Side-chain replacements in a minibinder against a BamD-like protein

The target was an outer membrane lipoprotein BamD-like domain-containing protein from a Crocinitomicaceae bacterium.

Target sequence: MRKFLLLGTVYFSLLVSCESEVNEMGLSCEDHADHIYALENDLAESGYPDEKIRLLLVSYANYANKCVGDTLVPEFLFRRADVLRGQGKIRQAIKEFKGIHDGYPNFNKKSTCAFLTAFLYETELNDDEMAEKLYLQVVELYPDSHEAEVASIALQFLGETPEELINRLQKHE

Starting binder: MEEDDDDDDDDSLKEEILRLIEIVIERNPERGEILYELFEEALNDDDGDDDDEAILFIAYVLYKLFSALKMNPYFYLFDDRR

Every structure and every effect on binding described here came from computation, not from experiment.

The first mutant, A68→N + Y74→F, was predicted to leave binding about where it was. Binder A68 had only grazed target P162, and asparagine found no steady partner. In the binder's tail loop, Y74 had rested against target Y48 and V83, whereas phenylalanine lay against R85. The loop apparently tolerated a change of partners. The starting binder remained the working design.

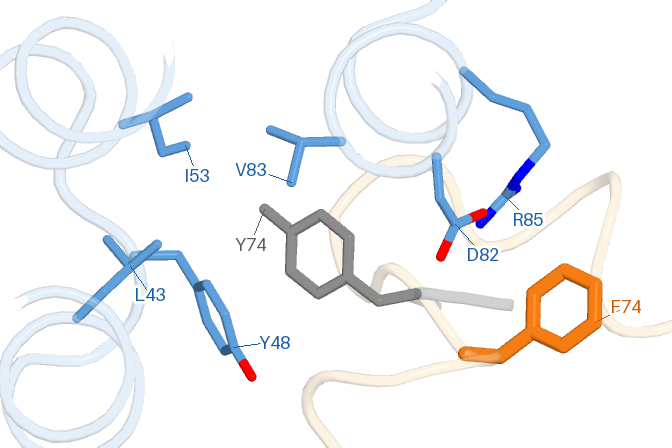
Y74→F near target Y48, V83 and R85, with the old side chain gray, the new one orange and target residues blue. Each close-up shows one of several predicted models, with close polar atoms joined by dashes; the description keeps to bonds found in a majority of the models.

Introducing Y60→W + F75→V gave a decline in predicted binding. Binder Y60, on helix 3, sat among target F119, V150, I153, A154 and L165 and hydrogen-bonded to E122. Tryptophan kept the nonpolar contacts but lost that bond, while V75 lost the backbone hydrogen bond from F75 to target D82. Either loss could have mattered, and both replacements were dropped.

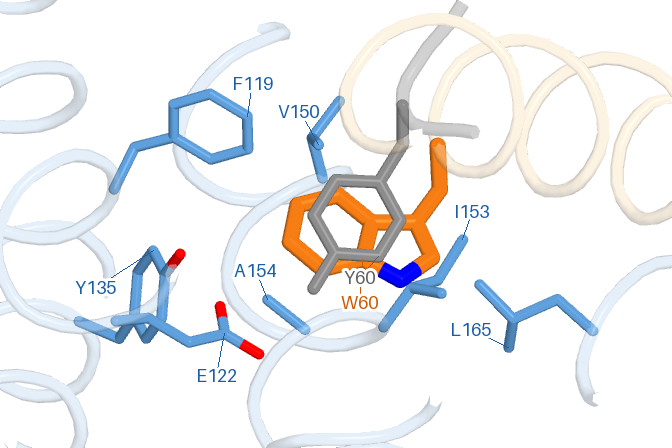
Y60→W among target F119, E122, V150, I153 and L165.

With I58→T + Y74→W, the binder was expected to bind less strongly. I58, on helix 3, had brushed target L169, and threonine made no lasting contact. W74 left target Y48 and V83 for R85, L116 and F119. The larger ring may have displaced the loop, or threonine may have suited the helix poorly. Neither was kept.

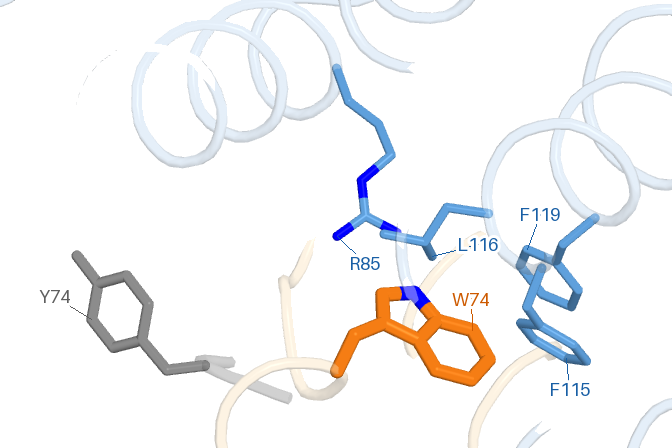
Y74→W near target R85, L116 and F119, with the old binder laid onto the new pose.

The mutant R31→I + L38→M was classed as preserving predicted affinity. On binder helix 2, isoleucine gave up the R31 salt bridge to target E163 and most of its contact with I166, while methionine took over the contact of L38 with L169. Binder I34 replaced L35 against I166. The salt bridge thus seemed dispensable in this combination, but the working design did not change.

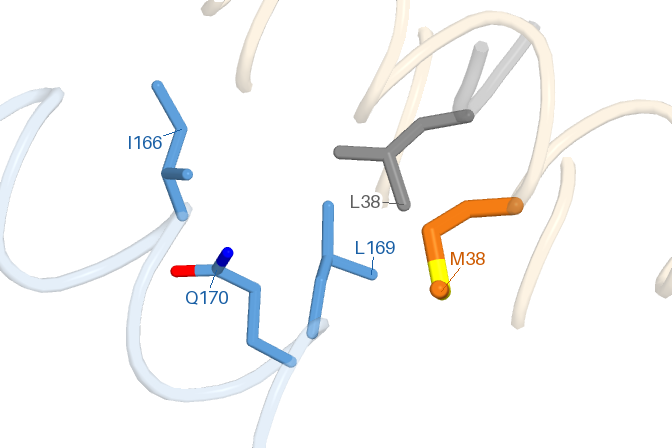
L38→M beside target I166, L169 and Q170.

In the models, Y74→V + F75→N appeared neutral for binding. V74 lost the tyrosine's contact with target Y48 and only skimmed V83. N75 hydrogen-bonded to Y48, where F75 had bonded through its backbone to D82. The tail again seemed to trade one arrangement for a comparable one, and neither replacement was retained.

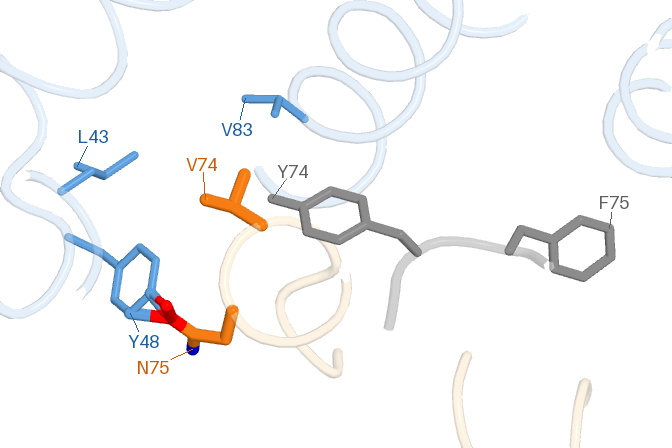
Y74→V + F75→N near target L43, Y48 and V83, with the old binder laid onto the new pose.

For L65→N + R81→T, the computed verdict was a large loss of binding. Binder L65, on helix 3, had rested on target P162, and R81, in the tail, had lain near the like charge of target R79. The mutant could not be placed reliably on the target, so its contacts were unknown. Putting a polar amide in place of a nonpolar helix residue was a plausible cause, though untested alone. The pair was discarded.

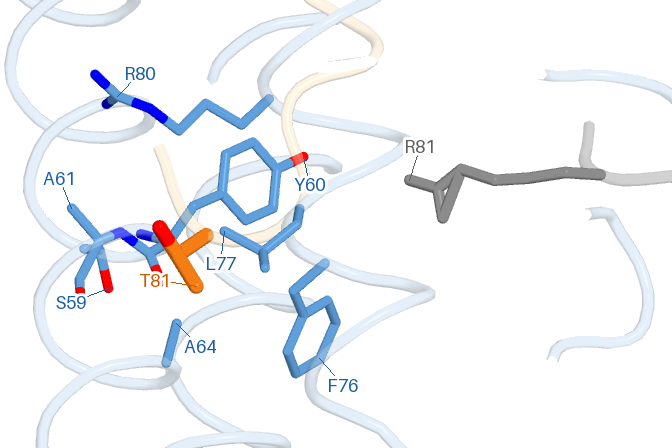
R81→T near target Y60, F76, L77 and R80, with the mutant laid onto the earlier design's pose.

Making L56→Y + D79→G was predicted to improve binding. Binder L56, on helix 3, had touched target E149. Tyrosine kept that contact, reached V150 and H146, and hydrogen-bonded to H146, as a long ring with a polar tip can. Tail position 79 had no steady partner before or after, so the contacts pointed to Y56, without excluding an effect of glycine. This mutant became the working design.

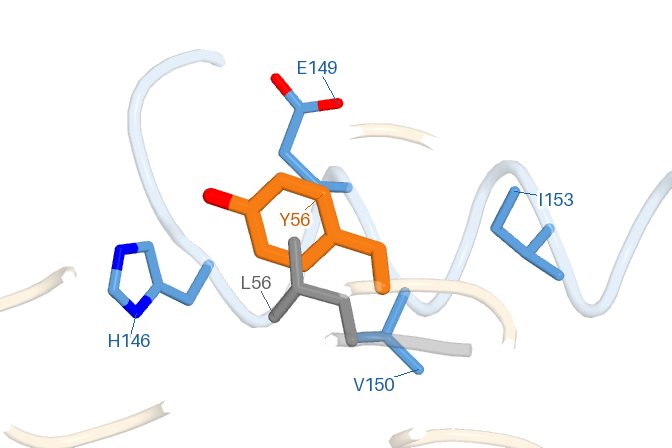
L56→Y beside target H146, E149 and V150.

Introducing E41→R + K64→R produced no real shift in predicted binding. On helix 2, R41 formed a salt bridge with target E173, where E41 had had no stable partner. On helix 3, R64 preserved the lysine's salt bridge to target E122, its hydrogen bond to the E160 backbone and its contact with F119, but exchanged T123 for P162. The effects might have been small or might have cancelled. The pair was not adopted.

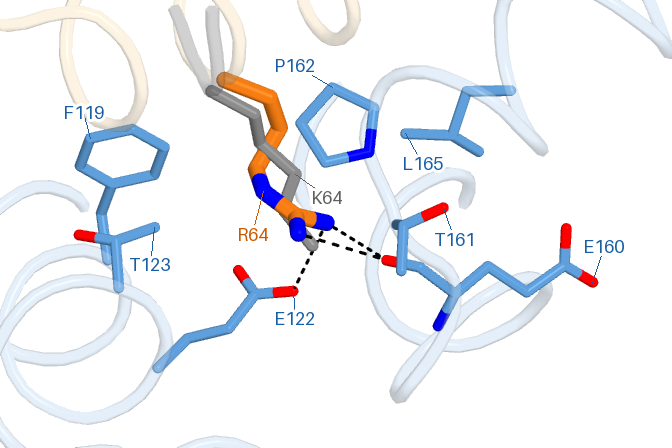
K64→R among target F119, E122, T123, E160 and P162.

Carrying E41→R + F57→T, the binder was expected to bind more strongly. This time R41 only brushed target L169, Q170 and H172. On helix 3, F57 had spread over target I153, F157, L165, R168 and L169, and threonine retained just I153 and L169. Meanwhile binder K64 left T123 and settled against P162 and L165, and binder Y60 fitted more closely against E122. The smaller side chain may have let the helix seat better, although it was not tested alone. Both replacements entered the working design.

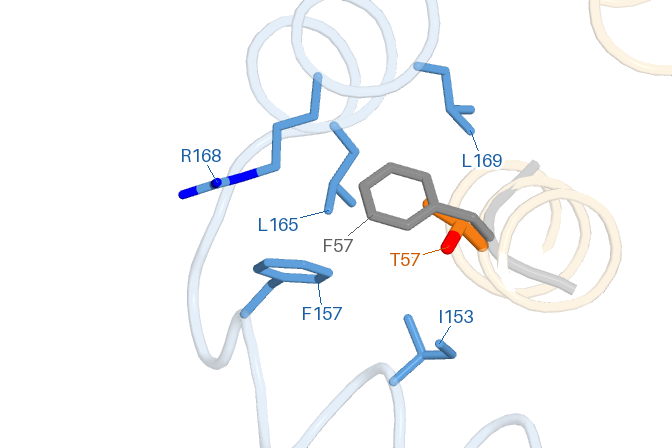
F57→T near target I153, F157, L165, R168 and L169.

The mutant D47→N + K64→R was classed as lowering predicted affinity. Binder loop position 47 made no steady target contact in either form. R64 kept its polar bonds to target E122 and E160 but lacked the contact with L165 that lysine had recently gained. That difference might explain why arginine had been tolerated earlier. The working design stood.

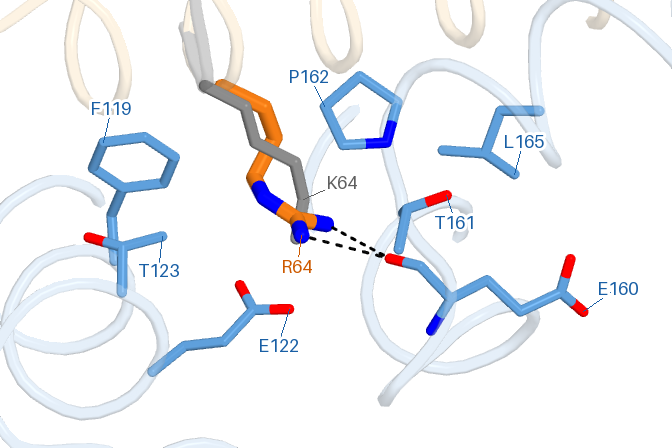
K64→R beside target E122, E160, P162 and L165.

In the models, K64→R + K70→A appeared to compromise binding. R64 again missed target L165, and binder Y60 lost its close fit against E122. Loop residue K70 had only grazed target G86 and E124, so alanine removed little direct contact. The broad guanidinium group of arginine perhaps fitted this spot less well than the slim lysine. Neither replacement was carried forward.

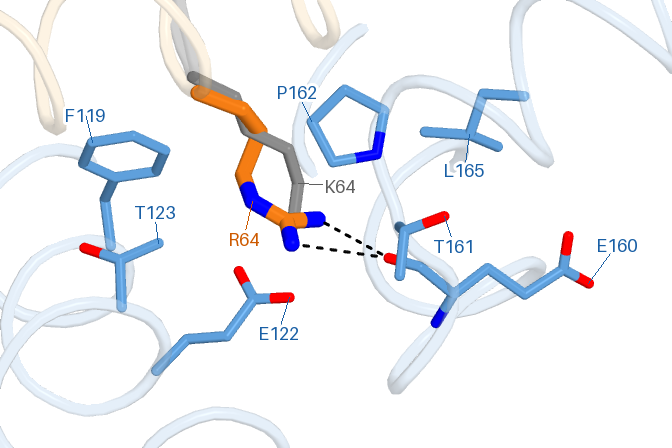
K64→R among target F119, E122, P162 and L165.

For Y74→F + R82→N, the computed verdict was neutral. Binder position 74 moved from target Y48 to E40, and the terminal N82 came faintly into contact with target N108, where R82 had had no steady partner. Phenylalanine had found a different partner in the first mutant, suggesting a loosely placed tail. The working design was unchanged.

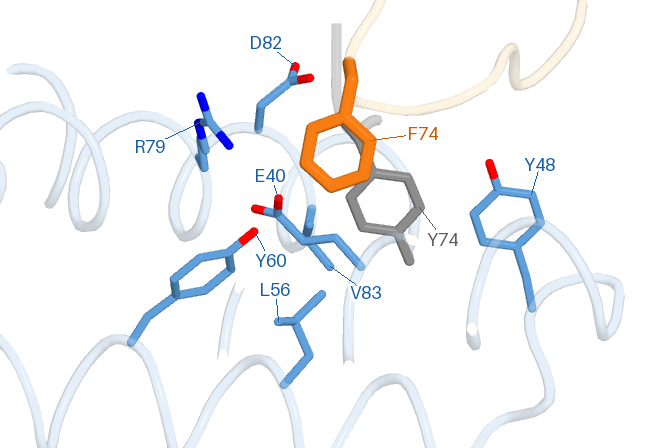
Y74→F near target E40, Y48, D82 and V83.

Making K64→R + R82→N was predicted to weaken binding. Binder position 82 had no steady target contact either way, while R64 lacked the contact with target L165 and binder Y60 again loosened against E122. Since R82→N had just been tolerated in another pairing, arginine at 64 was the likelier cause. The mutant was set aside.

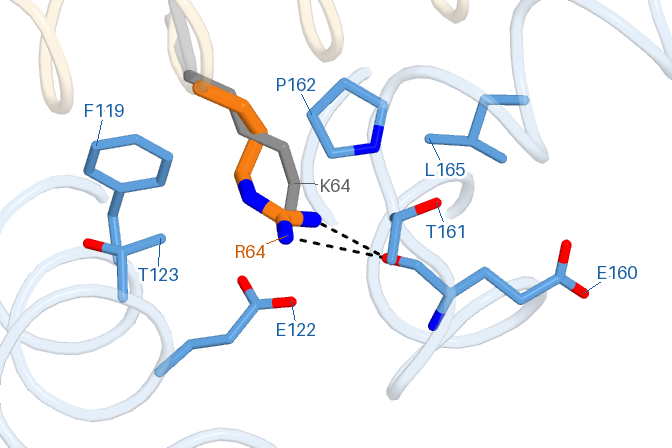
K64→R near target F119, E122, E160 and L165.

Introducing R41→S + K70→Q left predicted binding much the same. Serine exchanged the faint contacts of R41 with target L169, Q170 and H172 for a faint one with E173. Q70 lost the light touch of K70 on target G86 and E124. Neither positive charge seemed essential, which hinted that F57→T had mattered more than E41→R in the earlier gain. The working design kept R41 and K70.

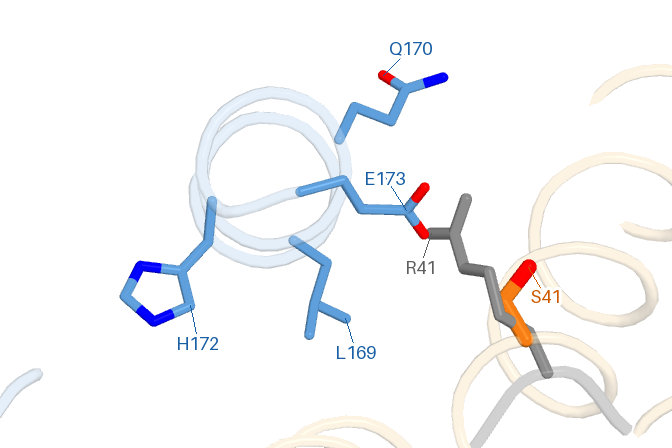
R41→S near target L169, Q170, H172 and E173.

With Y56→I + R81→M, the binder was expected to bind about as strongly. Isoleucine lost target H146 but lay against E149, V150 and I153, and binder Y63 now hydrogen-bonded to H146. M81 grazed target K109, where R81 had had no steady partner. Tyrosine was therefore not indispensable at 56, perhaps because other contacts compensated, but it stayed in the working design.

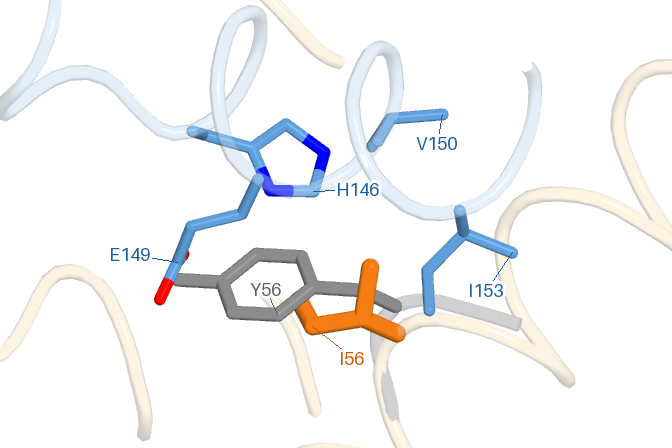
Y56→I beside target H146, E149, V150 and I153.

The mutant R41→K + F78→D was classed as preserving predicted affinity. K41 only skimmed target E173, as peripheral as the arginine had been. In the binder's tail, aspartate lost the contact of F78 with target E147, and the hydrogen bond from binder Y56 to H146 also disappeared. The contacts did not explain why these losses cost so little. Neither replacement was kept.

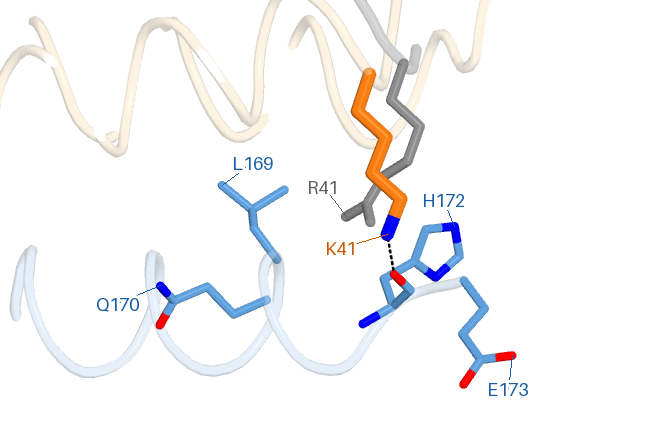
R41→K near target L169, Q170, H172 and E173.

In the models, A54→V + Y74→M appeared neutral for binding. On helix 3, valine turned the light touch of A54 on target L169 into a firm contact. M74 left target Y48 and only brushed D82 and R85. The added nonpolar contact brought no net benefit in this pairing, and the working design stood.

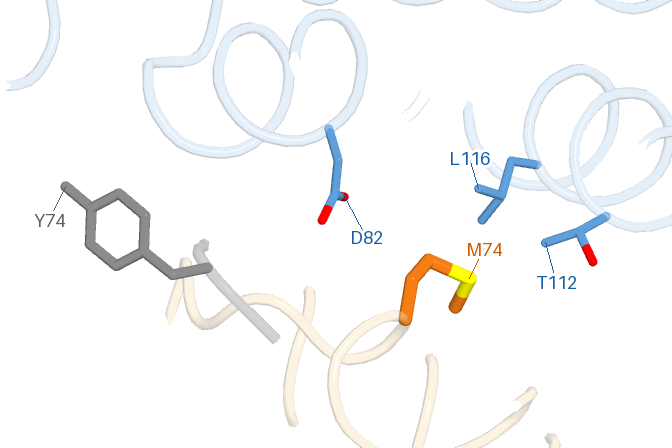
Y74→M near target D82, T112 and L116, with the old binder laid onto the new pose.

The best design overall carried E41→R + L56→Y + F57→T + D79→G. Its predicted binding was far better than that of the starting binder, and its interface was modelled with confidence.

Final binder: MEEDDDDDDDDSLKEEILRLIEIVIERNPERGEILYELFERALNDDDGDDDDEAIYTIAYVLYKLFSALKMNPYFYLFGDRR

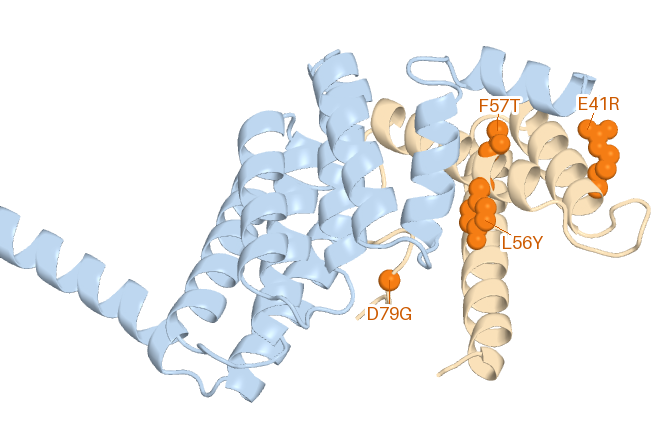
The whole final complex, with the target pale blue, the binder pale orange and side chains that differ from the start as orange spheres.

The predictions favored an interface carried by binder helix 3. They favored tyrosine at 60, its ring among target V150, I153, A154 and L165 and its hydroxyl available to E122, and lysine at 64, bonding to E122 and the E160 backbone while lying against F119, P162 and L165. Position 56 suited tyrosine or isoleucine, both reaching E149 and V150, and the best design had a small threonine at 57 against I153 and L169. Nonpolar V61 and L65 covered target L165, I166 and P162, with I34, L35 and L38 of helix 2 alongside on I166, L169 and Q170. Binder position 41 and much of the tail were permissive.

The best-supported replacement to avoid was K64→R once T57 and R41 were in place. The predictions also disfavored Y60→W + F75→V, I58→T + Y74→W and, most heavily, L65→N + R81→T, although the blame within each pair remained unresolved.